The target is prefoldin subunit 2 from saccharomyceta.

Target sequence: MSQQITQRKQQELQLQYTNYKNGLQQIAQKIGDVEQEAEEHKLVLETLEPLSGDRKCFRMINGVLVERTVKDVVPALKTNSEGLKKVLEDLVKQYNSKQQEMEKWKKKNNIQVVQQ

Starting minibinder sequence: MSATERLLELLRAKPESAYAAILRRLQEAARRSGGDVEWIVVLPDGDEPPAAWFRGSRRFRRLIRRVLEELRRQ

Modelled complex:
């Protein structure tokens, strides 16, 4: 095989490896973002849960201000927090699946050839 | 000092008649900053203290601090 064909093959494999690494990095970033939001929900719940359920509170979301009580808001925040935990579990599964896909790709392409 | 701490101090210092105006100013700030903004405010009730929580961009947090300082001076 000519040197140009071998160099082109190595460049294609390098690009594919970079795409896997970038995909993994993007999933890892999203995991961190979701963990941060889950922690914020935990902190606000710790503040609200000891309060009387009849306490007036106001929630602003999507530019809309709504009057609520603590007893209305706490279940909504718990539902959001549970949803964030499920999103986190799914992202971890996506990360592991992508990692396994990358490992299969490494084996299919004979890692010693890719490493030059 | 955080936007949360500034708001709680303001709510403790102002009469109940001022709360609606404060909440409207916070709503205006959220709309002006754009982006994904959310907040929750528990108003004082007798001796029970207020509580607050904000989520938003750095721009939103900066704008809220400015609004709360303006309101404190009134």
């Amino acid at each position: 095989m000519s040197q140009q064909i071998t160099q082109r093959k190595q460049q294609e494999l390098q690009l594919q490896y970079t795409n896997y690494k970038n995909g993994l990095q993007q999933i890892a970033q999203k995991i961190g973002d979701v963990e941060q939001e889950a922690e914020e929900h935990k902190l606000v719940l710790e503040t609200l849960e000891p309060l009387s359920g009849d306490r007036k509170c106001f929630r602003m979301i999507n530019g809309v201000l709504v009057e609520r009580t603590v007893k209305d808001v706490v279940p909504a925040l718990k539902t959001n927090s549970e949803g964030l935990k499920k999103v986190l579990e799914d992202l971890v599964k996506q990360y592991n699946s992508k990692q396994q896909e990358m490992e299969k790709w490494k084996k299919k392409n004979n890692i010693q050839v890719v490493q030059q | 000092m955080s936007a949360t701490e500034r708001l709680l101090e303001l709510l403790r210092a102002k009469p109940e008649s001022a709360y609606a105006a404060i909440l409207r100013r916070l709503q205006e700030a959220a709309r002006r900053s754009g982006g994904d903004v959310e907040w929750i405010v528990v108003l004082p009730d007798g001796d029970e203290p207020p509580a607050a929580w904000f989520r938003g961009s750095r721009r939103f947090r900066r704008l809220i601090r400015r609004v709360l300082e303006e309101l404190r001076r009134q």

All structures and binding outcomes described here are computed predictions, not laboratory measurements.

Round 1 makes the substitution E48W in a binder loop, where E48 lies against target R55 and forms a salt bridge with it. The calculation strongly disfavors the change, and the starting design remains the parent, the best design so far. The variant cannot be placed reliably on the target. Losing the charge pair while fitting a bulky indole into the loop is a plausible cause.

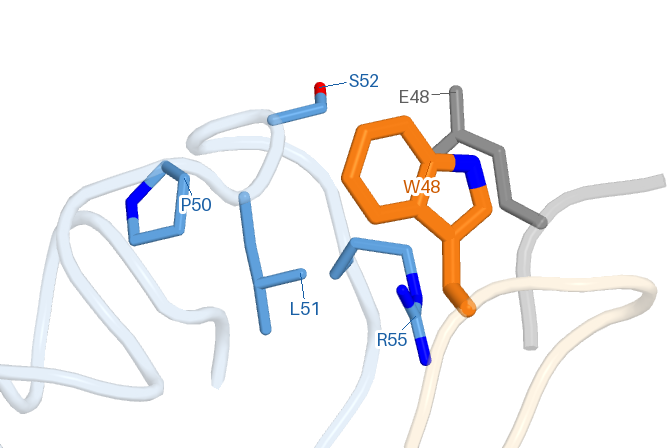
E48W near target P50, L51, S52 and R55, with the old side chain in gray, the new one in orange and target residues in blue. Throughout, dashed lines are the polar contacts of just the one model drawn; some don't hold up in repeat predictions, and the text doesn't count them.

Round 2 tests V37W at a binder loop residue that rests against target M60. This is predicted to be severely damaging, and no dependable binding mode emerges. Tryptophan is hydrophobic like valine but probably too large for this spot just before the binder's first strand.

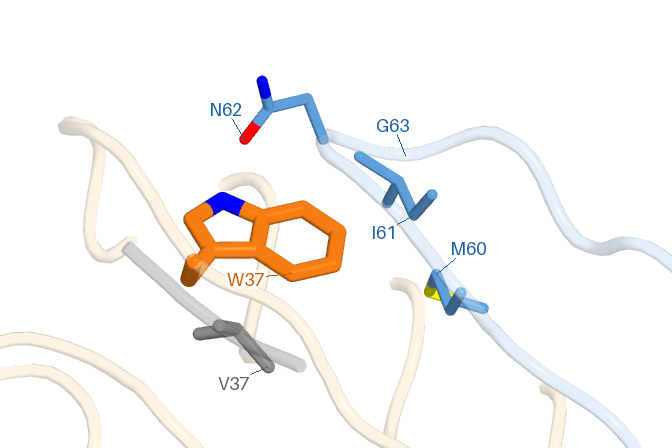
V37W beside target M60, I61, N62 and G63.

Round 3 combines A30P+L43V+D45H+E48R. In the parent, A30 of the second helix touches target M60. The loop residues L43, D45 and E48 all engage target R55, through a backbone hydrogen bond, packing and a salt bridge respectively, and L43 also meets target F58. The set is heavily disfavored and yields no trustworthy complex. Proline may distort the helix and arginine may repel target R55, but the effects cannot be separated.

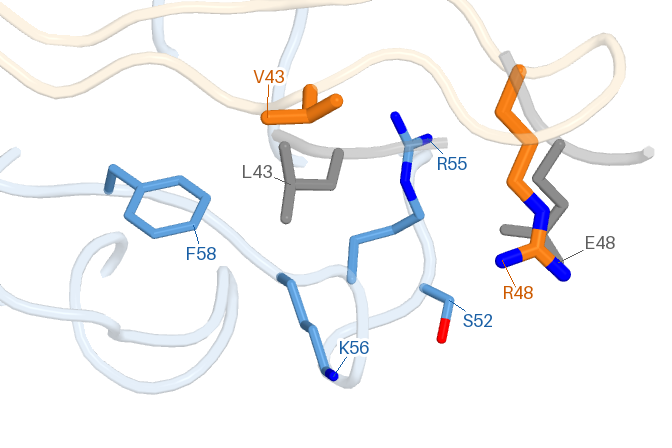
L43V and E48R with target S52, R55, K56 and F58.

Round 4 introduces L23K+A30Y+E38A+I40L. From the binder's second helix, L23 touches target F58 and A30 touches target M60. On its first strand, E38 pairs with target R59 and contacts target I61, while I40 sits against target C57, R59 and L77. The predicted damage is large, and the binder's placement becomes uncertain. Removing a salt bridge while altering several nonpolar contacts may be more than the interface can absorb.

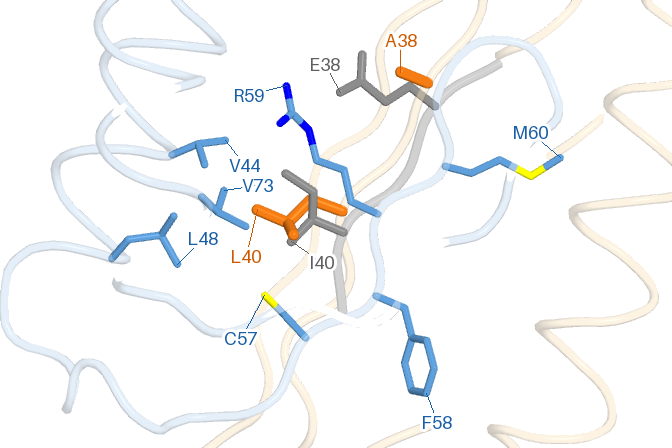
I40L and E38A among target V44, L48, C57, F58, R59, M60 and V73.

Round 5 makes I40W alone, at the strand position facing target C57, R59 and L77. The calculation disfavors it. W40 still reaches target C57 and R59 but not L77, and neighboring binder W39 loses target F58. The large ring probably fits poorly where isoleucine sat and disturbs the strand's packing.

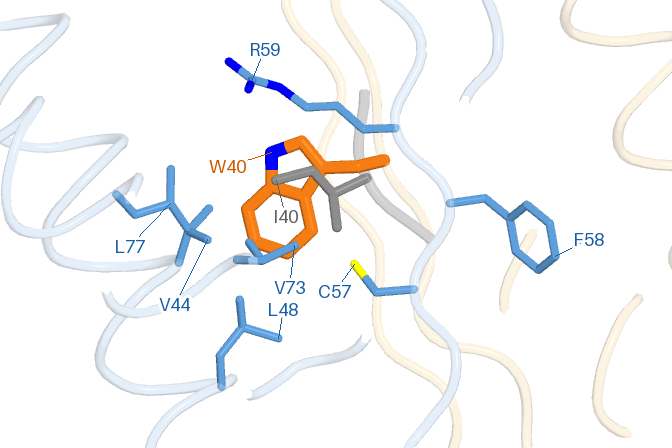
I40W among target V44, L48, C57, F58, R59, V73 and L77.

Round 6 isolates L23K, replacing the helical leucine that contacts target F58. The substitution is predicted to be damaging. K23 now lies against target L65 and binder Y19 takes up target F58, while binder Q27 and R31 lose their hydrogen bonds to the backbone of target G63. A charge on this nonpolar patch appears to shift the second helix.

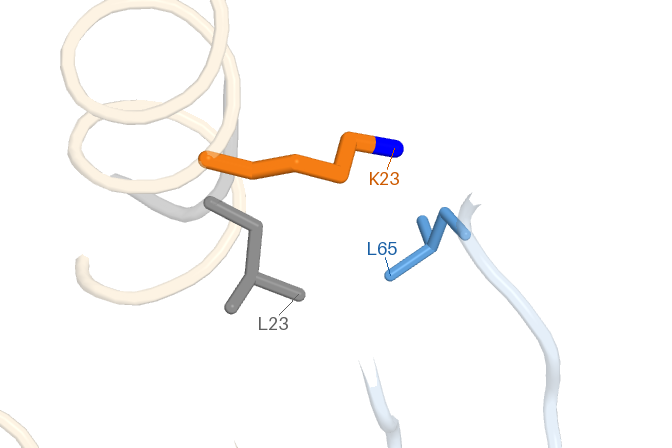
L23K near target L65, with the old binder superimposed on the new pose.

Round 7 tests W39F in the first strand. W39 contacts target F58, M60 and L65, and its backbone hydrogen-bonds to that of M60. The change is favored by the calculation, and this variant becomes the parent. F39 keeps the backbone bond and the packing with target M60 and L65 but gives up F58. Packing also recedes between binder V37 and target M60, and between binder V42 and target L51. These losses do not explain the gain, though the smaller ring may seat more easily.

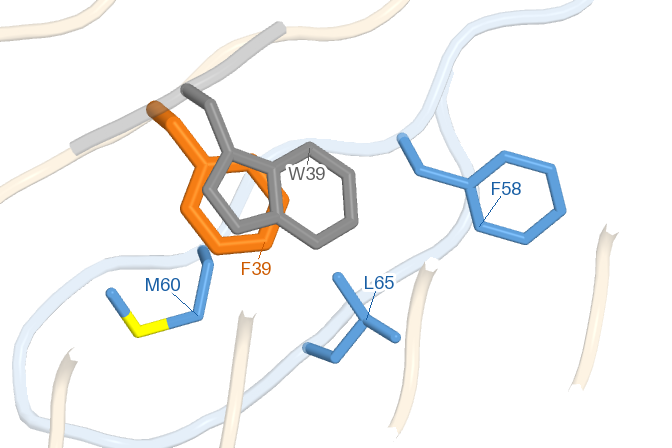
W39F with target F58, M60 and L65.

Round 8 applies I40T+V41M+L43A+E69R. In the new parent, I40 contacts target R59, V73 and L77, and V41 pairs its backbone with target F58. Binder L43 touches that same phenylalanine and bonds through its backbone to target R55, whereas E69 in the third helix has no stable partner. The calculation strongly disfavors the combination and finds no reliable arrangement. Reduced hydrophobic packing at binder positions 40 and 43 may contribute.

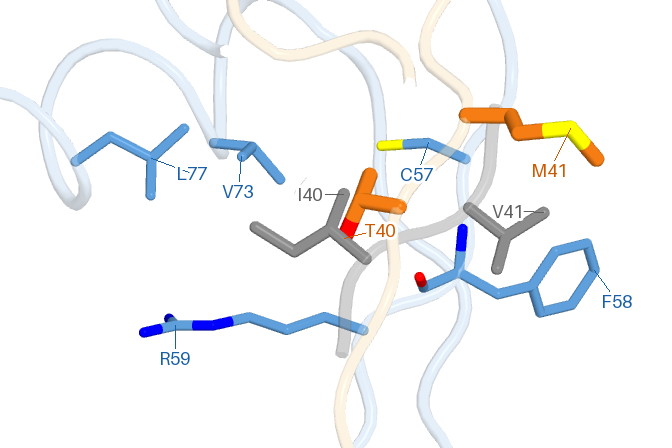
I40T and V41M near target C57, F58, R59, V73 and L77, with the variant superimposed on the earlier design's pose.

Round 9 makes E38R+F39Y+V41A+F54Y. Binder E38 pairs with target R59, F39 lies on target M60 and L65, V41 bonds to the backbone of target F58, and F54 in the second strand grazes target E40. Severe damage is predicted, with no well-defined complex. Charge reversal beside target R59 and a hydroxyl on a nonpolar patch are both possible causes, though neither is tested alone.

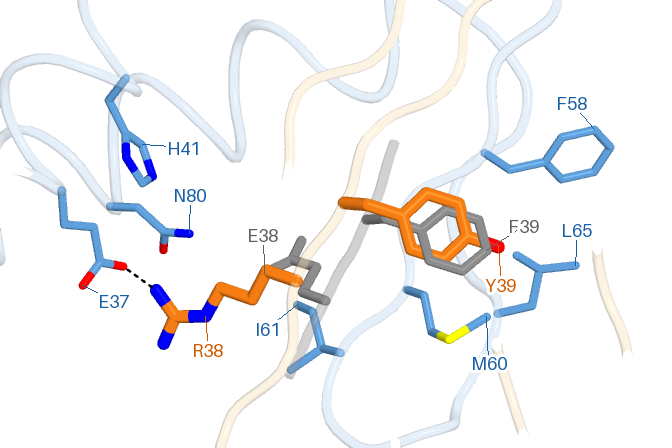
F39Y and E38R with target E37, H41, F58, M60, I61, L65 and N80.

Round 10 tests V37S, where the loop valine now only brushes target M60, I61 and N62. The substitution is predicted to be tolerated, with essentially no change, and the parent is retained. S37 gains backbone hydrogen bonding to target N62 without a net benefit. Together with round 2, this suggests that small size matters more here than hydrophobicity.

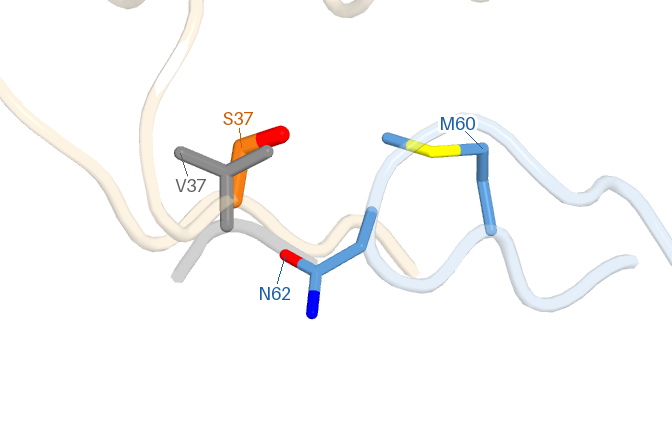
V37S beside target M60 and N62.

Round 11 combines A20E+L43P+W53M+R61K. Binder A20 in the second helix has no persistent contact, and L43 engages target R55 and F58. W53 in the second strand covers target E40, H41, V44 and L77, and R61 in the third helix pairs with target E40. The set is predicted to be advantageous, and all four substitutions are carried forward.

E20 still lacks a partner, P43 preserves the leucine's contacts, M53 touches target H41 and L77, and K61 forms a salt bridge with target E37. Elsewhere, binder E38 gains a hydrogen bond to target N80, and binder E48 and A51 reach target L51 and T47, respectively. Proline may stiffen the loop, and the slimmer methionine may let the binder settle against the target's helices, but this round cannot assign the credit.

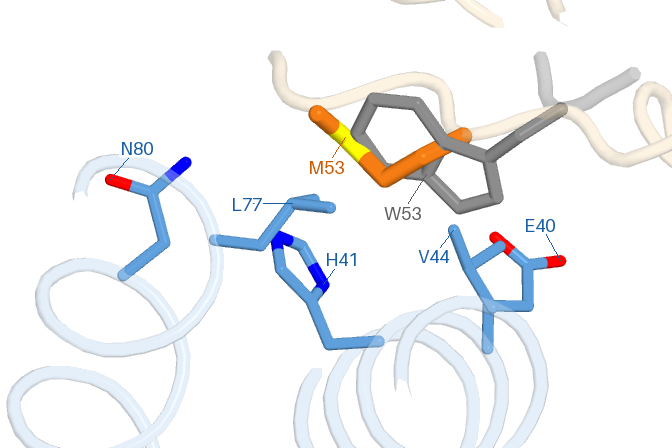
W53M among target E40, H41, V44, L77 and N80.

Round 12 makes G56Y at a binder loop glycine in marginal contact with target E37. The variant is disfavored by the calculation. Y56 finds no lasting partner, and although binder R55 gains a salt bridge with target E37, binder E38 loses its links to target R59 and N80. The loop may need a backbone shape that glycine adopts more readily.

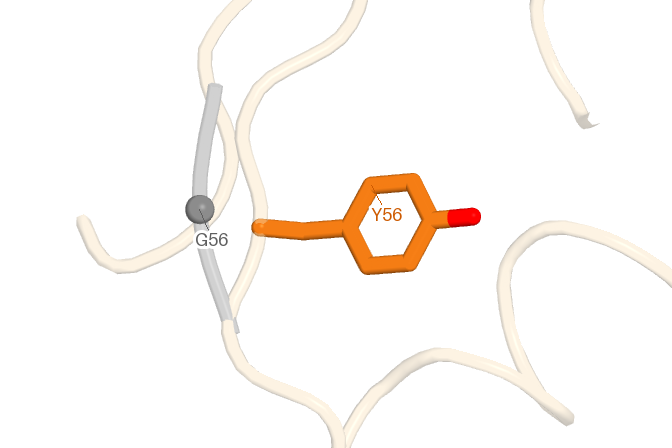
G56Y, with the old binder superimposed on the new pose and no target residue near enough to draw.

Round 13 tests T4P in the binder's first helix, where threonine only skims target E40. The calculation favors it, so P4 joins the parent. The proline packs against target E40, binder R55 reaches target N80, and binder P49 replaces E48 against target L51. Proline is often accommodated in a helix's first turn, and here it may fix the local backbone while offering a compact contact surface.

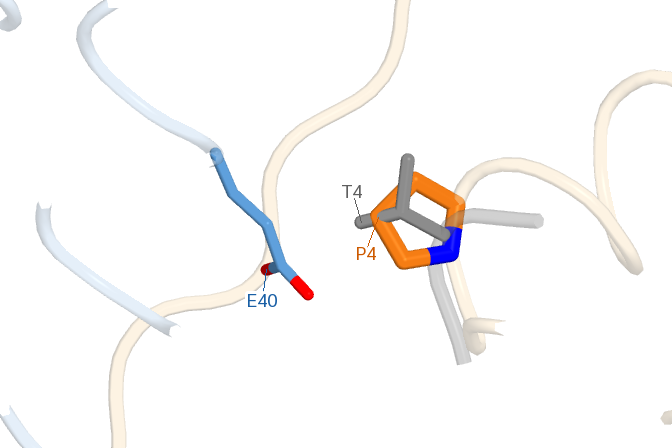
T4P beside target E40.

Round 14 introduces E38I+F39Y+D45E+G56K. Binder E38 engages target R59, I61 and N80, and F39 contacts target M60 and L65. The loop residues D45 and G56 lightly touch target R55 and E37, respectively. The combination is predicted to be highly damaging and leaves the binding mode unresolved. As in round 9, loss of the E38 carboxylate accompanies F39Y, so either or both could be involved.

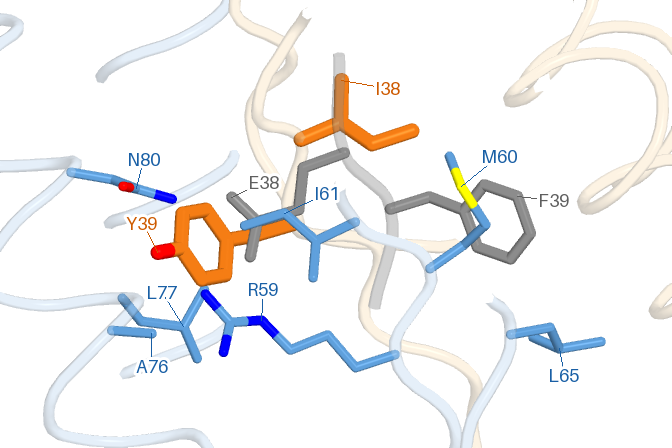
F39Y and E38I near target R59, M60, I61, L65, A76, L77 and N80, with the variant superimposed on the earlier design's pose.

Round 15 applies P4A+D45E+E48R+M53W. In the parent, P4 meets target E40, D45 grazes target R55, E48 forms a salt bridge with that arginine, and M53 contacts target H41 and L77. The calculation disfavors the set. A4 loses its contact, R48 brings a like charge close to target R55, and E45 takes over the salt bridge, perhaps compensating in part. W53 adds target E40 and V44, yet binder E38, V42 and P49 lose target N80, L48 and T47, respectively. Repulsion and added bulk may both contribute.

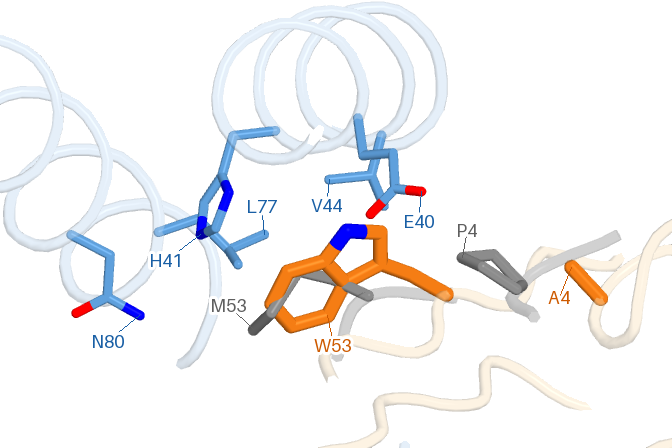
M53W and P4A with target E40, H41, V44, L77 and N80.

Round 16 makes K61N at the third-helix lysine that pairs with target E37. Damage is predicted. N61 makes no sustained contact, and binder R55 pairs with target E37 instead. Binder V37 and M53 gain some packing, but P4, P49 and A51 lose target E40, T47 and V44, respectively. Since arginine and lysine each reach a target glutamate from here, the short, neutral asparagine probably lacks the necessary length and charge.

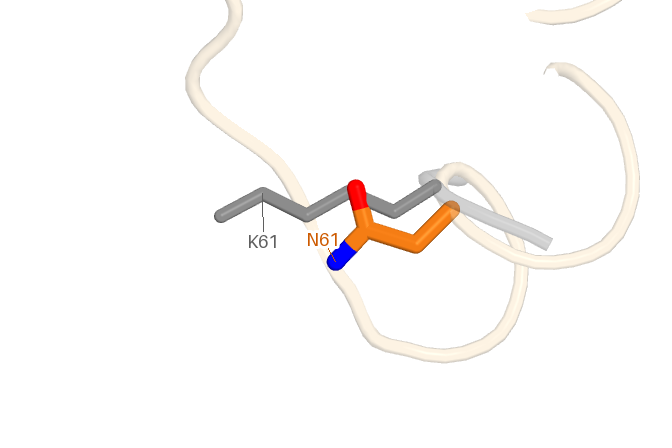
K61N, with the old binder superimposed on the new pose and no target residue within drawing range.

Round 17 tests M53W by itself, at the strand methionine touching target H41 and L77. The reversion is disfavored by the calculation. W53 contacts target E40 and V44 instead, binder P4 loses target E40, and binder E38 loses target N80. Binder V42 trades target L48 for L51, and binder D36 approaches the like-charged target E37. This isolates a preference for methionine in this parent, probably because the rigid indole displaces surrounding contacts.

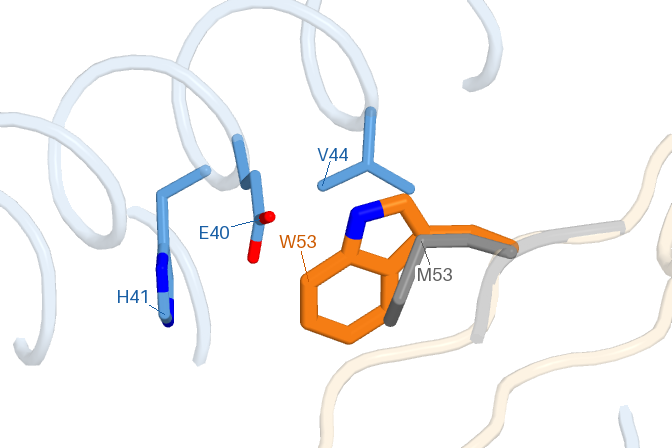
M53W near target E40, H41 and V44, with the old binder superimposed on the new pose.

Round 18 combines Q27A+I40T+R55K+K61R. Binder Q27 in the second helix contacts target M60 and L65 and bonds to the backbone of target G63, while I40 meets target R59, V73 and L77. Binder R55 in the second strand lies against target E37 and N80, and K61 pairs with target E37. The variant is strongly disfavored.

A27 and K55 make only glancing contacts, T40 keeps only target V73, and R61 switches to target E40. Binder P4 and M53 lose packing and R31 loses its bond to target G63, despite new contacts from binder E20, L23 and V37. Trimming several interface side chains at once is a likely cause.

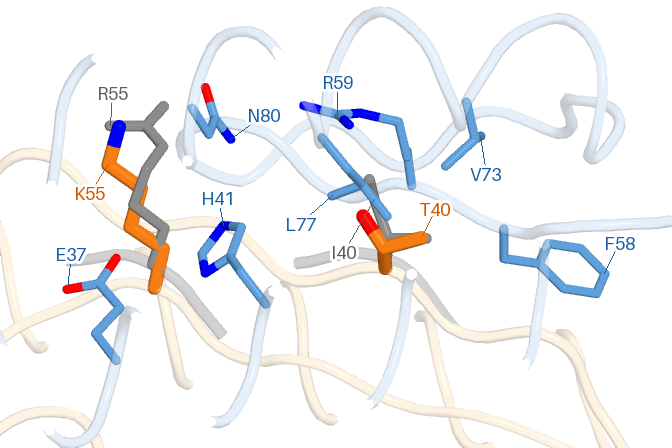
Binder I40T and R55K with target E37, H41, F58, R59, V73, L77 and N80.

The best design overall is the parent established in round 13. It carries T4P+A20E+W39F+L43P+W53M+R61K, is strongly favored over the start by the calculation, and has a confidently predicted interface.

Final sequence: MSAPERLLELLRAKPESAYEAILRRLQEAARRSGGDVEFIVVPPDGDEPPAAMFRGSRRFKRLIRRVLEELRRQ

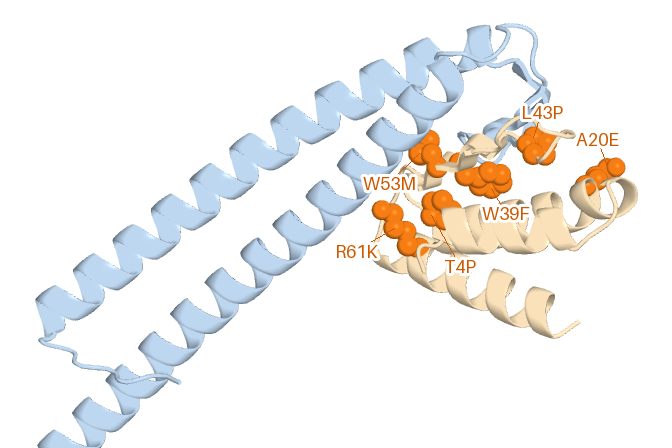
The final complex, with the target in pale blue, the binder in pale orange and side chains that differ from the start as orange spheres.

The predictions favor a binder whose first strand pairs with the target's strand, through backbone hydrogen bonds from F39 to target M60 and from V41 to target F58. Moderately sized hydrophobic side chains suit this core, with phenylalanine at binder position 39 and isoleucine at 40 each preferred to tryptophan. The second helix covers the adjoining surface, placing nonpolar L23 and A30 on target F58 and M60, while Q27 and R31 hydrogen-bond to the backbone of target G63. Against the target's helices, the calculation prefers a flexible methionine at binder position 53 and proline at 4.

Around this core, the favored design matches charges: binder E38 with target R59, binder E48 with target R55, and binder K61 with target E37. Binder R58 also pairs with target D33, although that position is untested. The predictions argue against tryptophan at binder positions 37, 39, 40, 48 and 53, lysine at 23, tyrosine in place of G56, and a short, neutral residue such as asparagine at 61. Replacing E38, or introducing a hydroxyl at 39 or 40, also appears risky, though that evidence comes only from combined substitutions.